# An antibody Fv against a Haliscomenobacter DUF559 protein

The binder covered a surface of the Haliscomenobacter DUF559 domain-containing protein made of strands, a short loop and neighbouring helices. This surface offered exposed backbone for hydrogen bonding, alongside nonpolar side chains and some charged ones. All structures and outcomes here were computed rather than measured, so every effect on binding is a prediction.

Target sequence: MAKQNDQLEMYYGALTRNFEFAKQNRVNSTPAESALWEELRNKKLKGYKFRRQHPVGIFILDFYCHAAKLAIEIDGEYHLEQEQQLYDRARTELLYQAGIKELRFTNQDILTNLPSVLGTIIQILEK

Starting design: VH: EVQLLESGGGLVQPGGSLRLSCAASGFTFSLHPMSWVRQAPGKGLEWVSAILGEEGSTYYADSVKGRFTISRDNSKNTLYLQMNSLRAEDTAVYYCARFHVVSPTAFDLWGRGTLVTVSS VL: QSVLTQPPSVSAAPGQKVTISCSGSSSNIGRYDVSWYQQLPGTAPKLLIYDDDYRPSGIPDRFSGSKSGTSATLGITGLQTGDEADYYCGTGDSISGTMVFGGGTKLTVL

Structure prediction before any mutation:
Amino acid sequence: MAKQNDQLEMYYGALTRNFEFAKQNRVNSTPAESALWEELRNKKLKGYKFRRQHPVGIFILDFYCHAAKLAIEIDGEYHLEQEQQLYDRARTELLYQAGIKELRFTNQDILTNLPSVLGTIIQILEK
Amino acid sequence: EVQLLESGGGLVQPGGSLRLSCAASGFTFSLHPMSWVRQAPGKGLEWVSAILGEEGSTYYADSVKGRFTISRDNSKNTLYLQMNSLRAEDTAVYYCARFHVVSPTAFDLWGRGTLVTVSS
Amino acid sequence: QSVLTQPPSVSAAPGQKVTISCSGSSSNIGRYDVSWYQQLPGTAPKLLIYDDDYRPSGIPDRFSGSKSGTSATLGITGLQTGDEADYYCGTGDSISGTMVFGGGTKLTVL
Repeated sequence: MAKQNDQLEMYYGALTRNFEFAKQNRVNSTPAESALWEELRNKKLKGYKFRRQHPVGIFILDFYCHAAKLAIEIDGEYHLEQEQQLYDRARTELLYQAGIKELRFTNQDILTNLPSVLGTIIQILEK
Repeated sequence: EVQLLESGGGLVQPGGSLRLSCAASGFTFSLHPMSWVRQAPGKGLEWVSAILGEEGSTYYADSVKGRFTISRDNSKNTLYLQMNSLRAEDTAVYYCARFHVVSPTAFDLWGRGTLVTVSS
Repeated sequence: QSVLTQPPSVSAAPGQKVTISCSGSSSNIGRYDVSWYQQLPGTAPKLLIYDDDYRPSGIPDRFSGSKSGTSATLGITGLQTGDEADYYCGTGDSISGTMVFGGGTKLTVL
């Protein structure tokens, strides 16, 4: 297991799991999250270090690369159906204030067209 | 412009109580986990407590559990530390600190501190 | 009683290099990213290094951080008299479930 999960454990073990309630309800990685992580872990994508389930303020990002200030989110069906638009705006504002770029993909993007997803990520990383 | 300002320190007798406040400005307070860190005179830094969000969990060092309560009021951009059953070893400068936005083991903003003296 | 061990003091001449060590265990430095703080006399701590080796904006590149195993190191080159301060390392600790700091190192520039 990557050291990224250990830092998240410190948050959950020492600080609460109230980060991003909607995402915290998941017990395990989804198939799309796992598929993308296999390509990002261990600096496999052009040598960039990604962390998964990374805290930013009171939120938790699916994937984050600090060297490029790039967040990657996998939009789940339940994210699209959430009624709390204020929550999403606050998250977007925090990422903007921190200078963090965001890419969003659907589960289907990842599961059916992973090479295209990786190509898009590489384009942003190398900008 | 981005700052934290503590208040509420002072002289108190052992067994007494004191409430510290920390006013935040220049950033969106509600989106940041916050902490109290203290420093006894001539000594090093000691982490005291942390709070994630307004309804988030709270955490405490063993030395203060059951005696201190951290809280926040996001509508007032204010962090609090209620200190009860004070002891001489609680004498310290108390700093309000903000967790770094992307580094959960770092504090990137500190107030000037407020002195609490517990003495008979 | 700090969980992380630092030398109580270090000294070097202006223009020289100094390193400050921070020794921990697998439950802290070996598990979590390390931060470093400068505390000038009479002032609040100031973040110098986060995530082992990143500098916040405004921190000169003569300050550097590194980590190996359960030990972290702060490096300061081109020492200036204004660098006289106390320096602290910090990180998380999985056994206590808390944030922990080193005992501090007083840097003297002679």

Numbering is sequential along each chain. Binder residues are marked VH or VL, and unmarked residues belong to the target.

At the start, VH Leu31 and VH Val101 formed backbone hydrogen bonds with the loop residues Ile58 and Gly57, respectively. VL met Arg51, His66 and the target's N-terminal segment. Each mutant was built on the incumbent, the best design so far, and compared with it.

## CDR-H3 against the strands

The VH Val102→Thr mutation improved predicted affinity for the target. Like valine, threonine made a backbone hydrogen bond to His54 and rested against Val56 and Tyr64. It kept the branched shape while replacing a methyl with a hydroxyl, which may have suited a partly exposed site. The binder shifted, but the unchanged contacts did not explain the gain. This mutant became the incumbent.

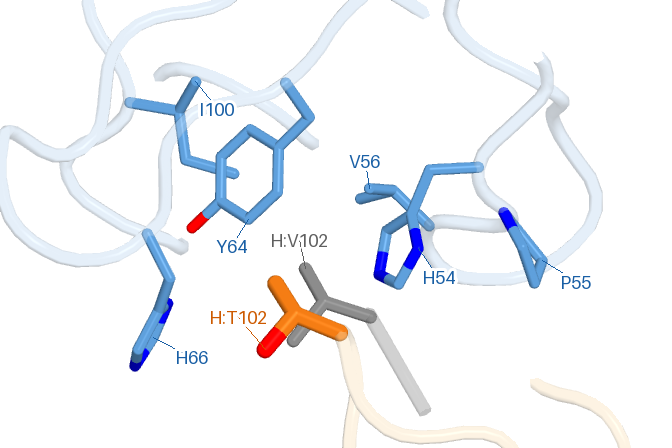
VH Val102→Thr near His54, Val56 and Tyr64, with the old side chain gray, the new one orange and target residues blue. Each close-up shows one of several predicted models, with close polar atoms joined by dashes; a bond that most other predictions lack is treated as absent in the text.

## CDR-H1 between loop and helix

Against the target, the VH Leu31→Arg mutant was predicted to perform far worse than the incumbent. Leucine had paired its backbone with Ile58 and laid its side chain on Phe59 and Leu94. With arginine, the binder could not be placed reliably. A charge was probably costly on this nonpolar patch, and leucine stayed.

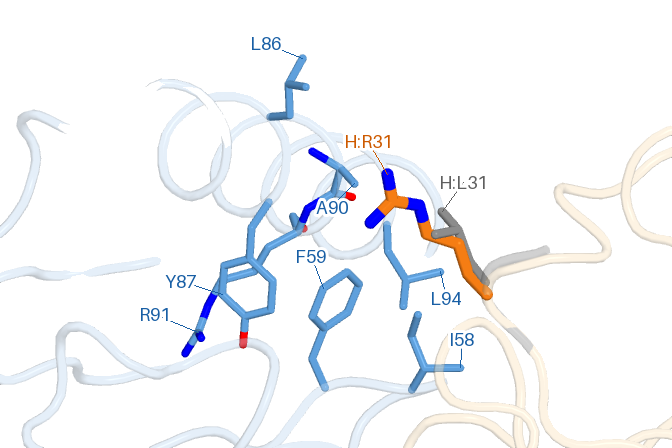
VH Leu31→Arg laid onto the earlier design's pose, near Ile58, Phe59, Arg91 and Leu94.

## The VL loops by the N-terminal segment

Predicted affinity for the VL Arg31→Leu mutant stayed about the same. Arginine had formed a salt bridge with Glu9 in the incumbent, whereas leucine leaned on Gln4 in a shifted pose. Exposed salt bridges often contribute little because water competes for both charges, which may have applied here. The mutation was not kept.

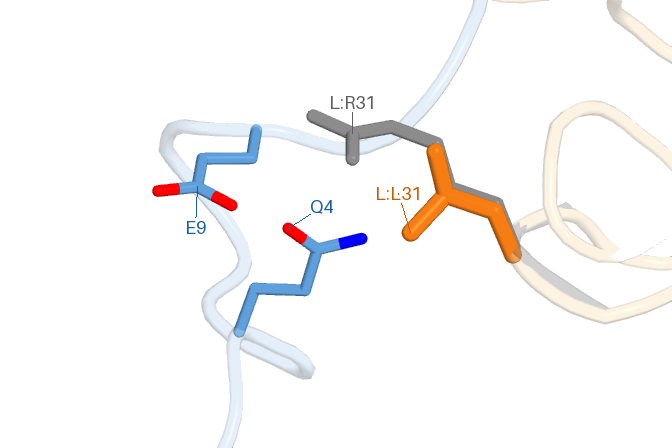
VL Arg31→Leu near Gln4 and Glu9, with the old binder laid onto the new pose.

The VL Ser94→Ala mutation left computed affinity essentially as it was. Serine had only grazed Asp6, and alanine found no lasting partner. As the binder moved, VH Tyr59 gained contact with Ala14 and a hydrogen bond to the Leu15 backbone, while VH Thr105 met Tyr11. These additions brought no net benefit, and the incumbent stood.

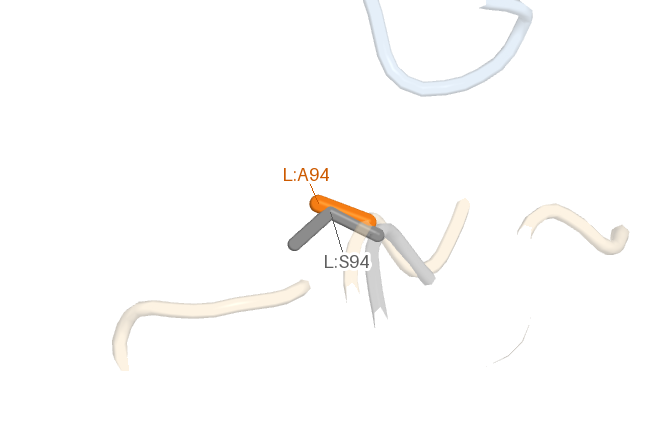
VL Ser94→Ala with the old binder laid onto the new pose and no target residue close enough to draw.

The VL Gly97→Arg mutant performed on par with the incumbent in the predictions. Glycine had made no stable contact, and arginine only brushed Glu9, apparently too loosely for the opposite charges to matter. The pose changed and VL Arg31 settled against Asp6. The mutation was dropped.

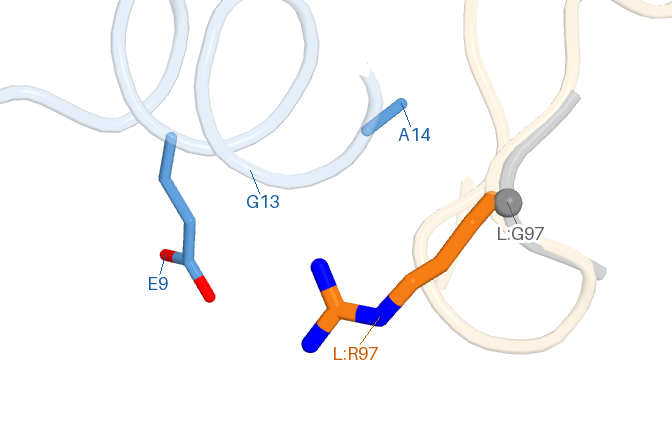
VL Gly97→Arg near Glu9, Gly13 and Ala14, with the old binder laid onto the new pose.

## CDR-H3 and CDR-L3 near Tyr11 and Tyr12

Predicted affinity for the VH Phe99→Leu mutant fell sharply. Phenylalanine had made only glancing contact with Tyr11. Leucine packed against Tyr12 in an altered pose, and VH Val101 gained contact with Val56, so the contacts did not account for the loss. The aromatic ring may have supported the shape of CDR-H3, and it was retained.

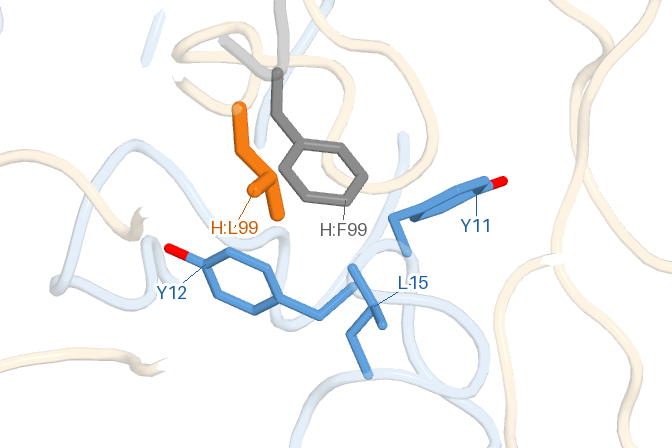
VH Phe99→Leu near Tyr11, Tyr12 and Leu15.

The VL Met99→Leu mutation made little difference to modelled affinity. Neither side chain held a steady contact with the target, although the binder moved. One nonpolar residue seemed able to replace the other here, and the incumbent kept methionine.

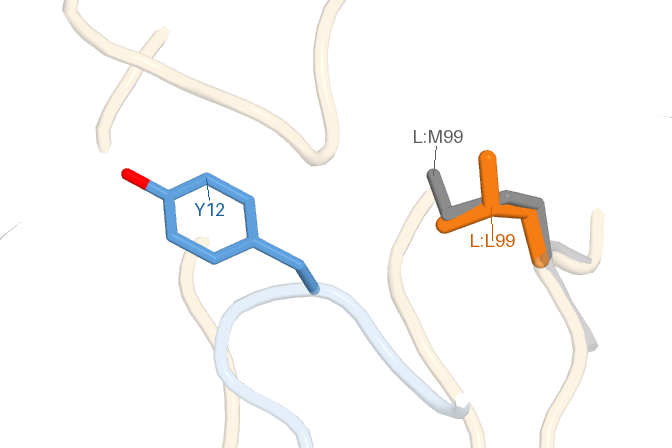
VL Met99→Leu near Tyr12, with the old binder laid onto the new pose.

Against the target, the VH Phe99→Asp mutant was computed to perform far worse than the incumbent. The light touch on Tyr11 disappeared and aspartate found no stable partner, while a shift brought VH Leu31 against Ile58. Burying a charge may have hurt, but nonpolar leucine had also fared badly, so loss of the ring's bulk and shape was the likelier shared cause. Phenylalanine again stayed.

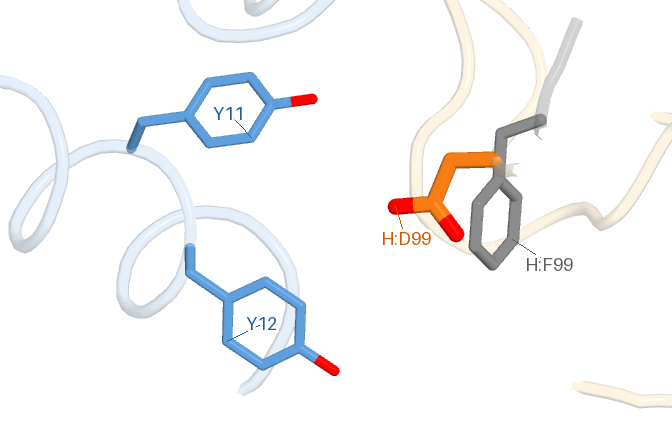
VH Phe99→Asp near Tyr11 and Tyr12.

## CDR-H2 near Leu15

Predicted affinity for the VH Leu52→Glu mutant dropped steeply. Leucine had nestled against Tyr11 and Leu15, whereas the mutant gave no trustworthy arrangement of the complex. A carboxylate would probably have had to shed water against these side chains with little in return. The mutation was rejected.

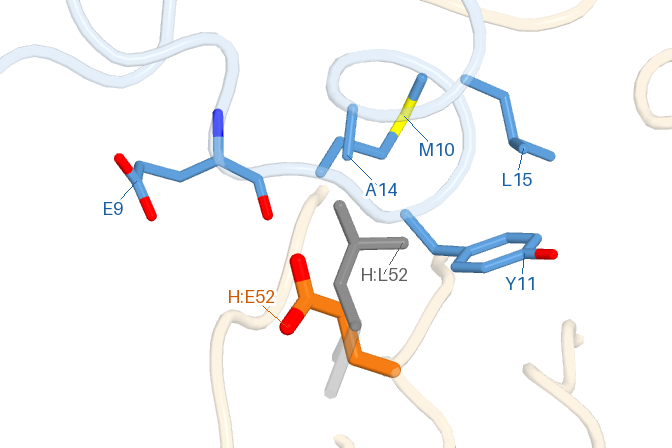
VH Leu52→Glu near Glu9, Tyr11 and Leu15.

The VH Ser57→Arg mutation left expected affinity about level. Neither serine nor arginine engaged the target consistently, which suggested that the longer, charged side chain could remain in solvent. It was not carried forward.

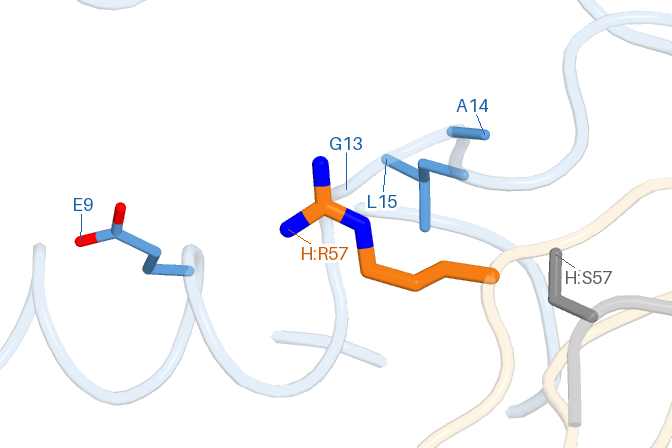
VH Ser57→Arg near Glu9, Gly13, Ala14 and Leu15.

## The VH loops along the Leu94 helix

The VH Leu31→Tyr mutant was predicted to outperform the incumbent. Tyrosine preserved the backbone hydrogen bond with Ile58 and the packing against Phe59 and Leu94. It also reached Ala90 and Glu93, forming a hydrogen bond with the latter. In the adjusted pose, VH Tyr59 gained a hydrogen bond to the Ala14 backbone and VH Thr102 lost contact with Val56.

The ring plausibly covered the nonpolar patch while the hydroxyl met its polar rim. Arginine had offered length and hydrogen bond donors too, so an uncharged, largely nonpolar body seemed to be what mattered. This mutant became the incumbent.

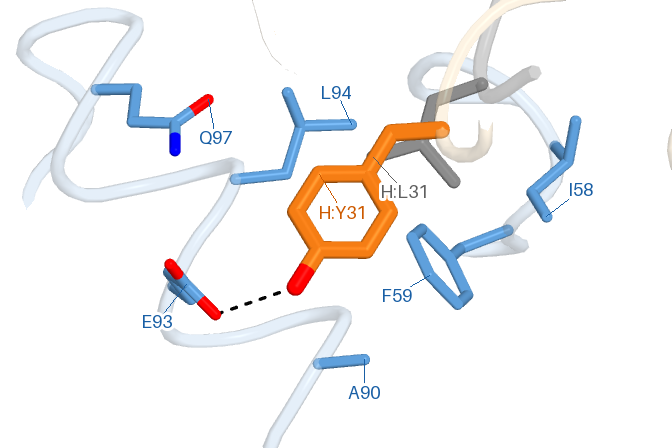
VH Leu31→Tyr near Ile58, Phe59, Ala90, Glu93 and Leu94.

Predicted affinity for the double mutant VH His32→Phe and VL Ser94→Asp went up. Histidine had skimmed Ile58 and Leu94, whereas the less polar phenylalanine packed against Leu94. VL Ser94 had lacked a steady contact, and aspartate just reached Phe19. The hydrogen bond from VH Tyr59 to Ala14 was lost. Better nonpolar packing was a plausible explanation, but neither mutation was tested alone, so neither could be given the credit. Both were carried forward.

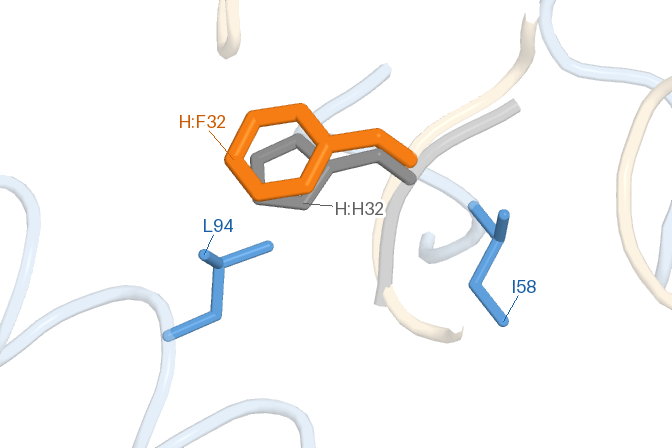
VH His32→Phe near Ile58 and Leu94.

The VH Val101→Leu mutation weakened predicted affinity. Leucine kept the backbone hydrogen bond with Gly57 and the contact with Leu94, but exchanged Ala98 for Val56. The binder shifted and VH Thr102 regained Val56, while VH Thr28 lost its hydrogen bond to Gln97 and VH Phe32 came off Leu94. The longer side chain may have nudged CDR-H1 away from the helix. Valine was retained.

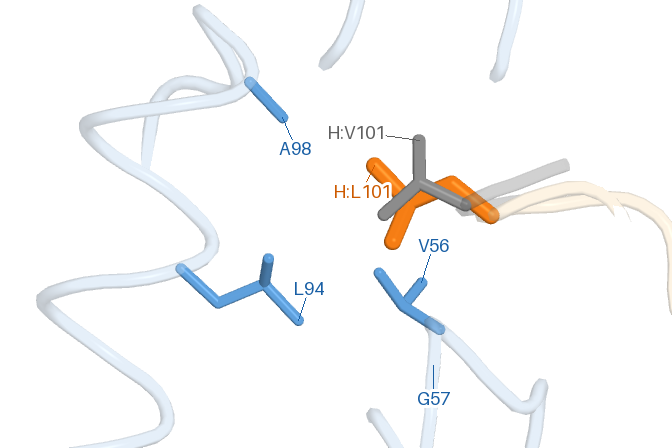
VH Val101→Leu near Val56, Gly57, Leu94 and Ala98.

## CDR-L1

Made on this later incumbent, the VL Arg31→Leu mutant was predicted to perform about as well as its parent. Arginine no longer had a consistent target partner, and leucine gained none as the pose shifted. Together with the earlier result, this suggested that the charge was dispensable in both backgrounds. The mutation was not adopted.

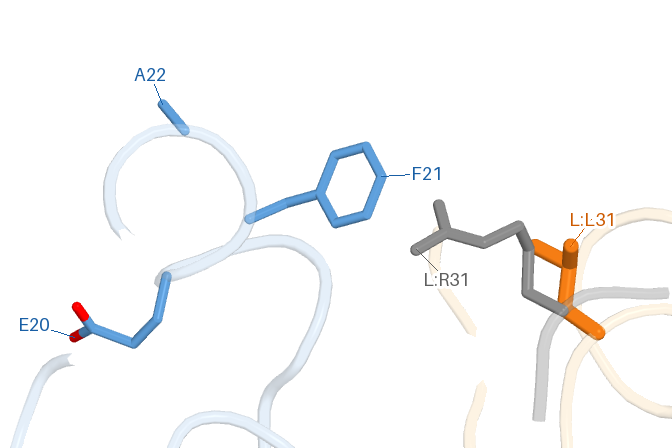
VL Arg31→Leu near Glu20, Phe21 and Ala22.

## The whole interface

The best design combined VH Leu31→Tyr, VH His32→Phe, VH Val102→Thr and VL Ser94→Asp. Its predicted binding was far better than that of the starting design, and its interface was modelled with confidence.

Final design: VH: EVQLLESGGGLVQPGGSLRLSCAASGFTFSYFPMSWVRQAPGKGLEWVSAILGEEGSTYYADSVKGRFTISRDNSKNTLYLQMNSLRAEDTAVYYCARFHVTSPTAFDLWGRGTLVTVSS VL: QSVLTQPPSVSAAPGQKVTISCSGSSSNIGRYDVSWYQQLPGTAPKLLIYDDDYRPSGIPDRFSGSKSGTSATLGITGLQTGDEADYYCGTGDDISGTMVFGGGTKLTVL

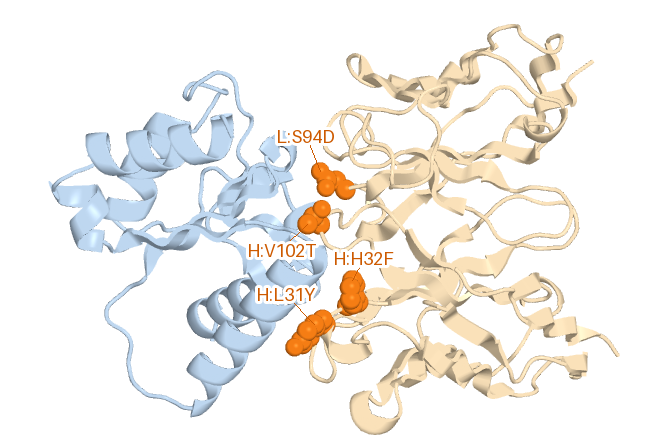
The final complex, with the target pale blue, the binder pale orange and side chains that differ from the start as orange spheres.

The predictions favored a binder that paired with the Gly57 and Ile58 backbone through VH positions 101 and 31, and covered the nonpolar surface around Phe59 and Leu94. Tyrosine did best at VH 31, compact valine beat leucine at VH 101, and threonine beat valine at VH 102. VH Phe32 and VL Asp94 were supported only as a pair. VH 52 appeared to need a nonpolar side chain against Leu15, and VH 99 its aromatic ring, despite little direct contact.

Other contacts persisted untested: VH Thr28 with Gln97, VH Pro33 with the loop, VH Pro104 with Pro55, VL Asp33 with Arg51, and VL Tyr50 and VL Tyr54 with His66. Single mutations at VL 31, 94, 97 and 99 and at VH 57 offered no predicted gain. The predictions argued most strongly against bringing charge onto the nonpolar patches, as with arginine at VH 31 or glutamate at VH 52, and against removing the ring of VH Phe99.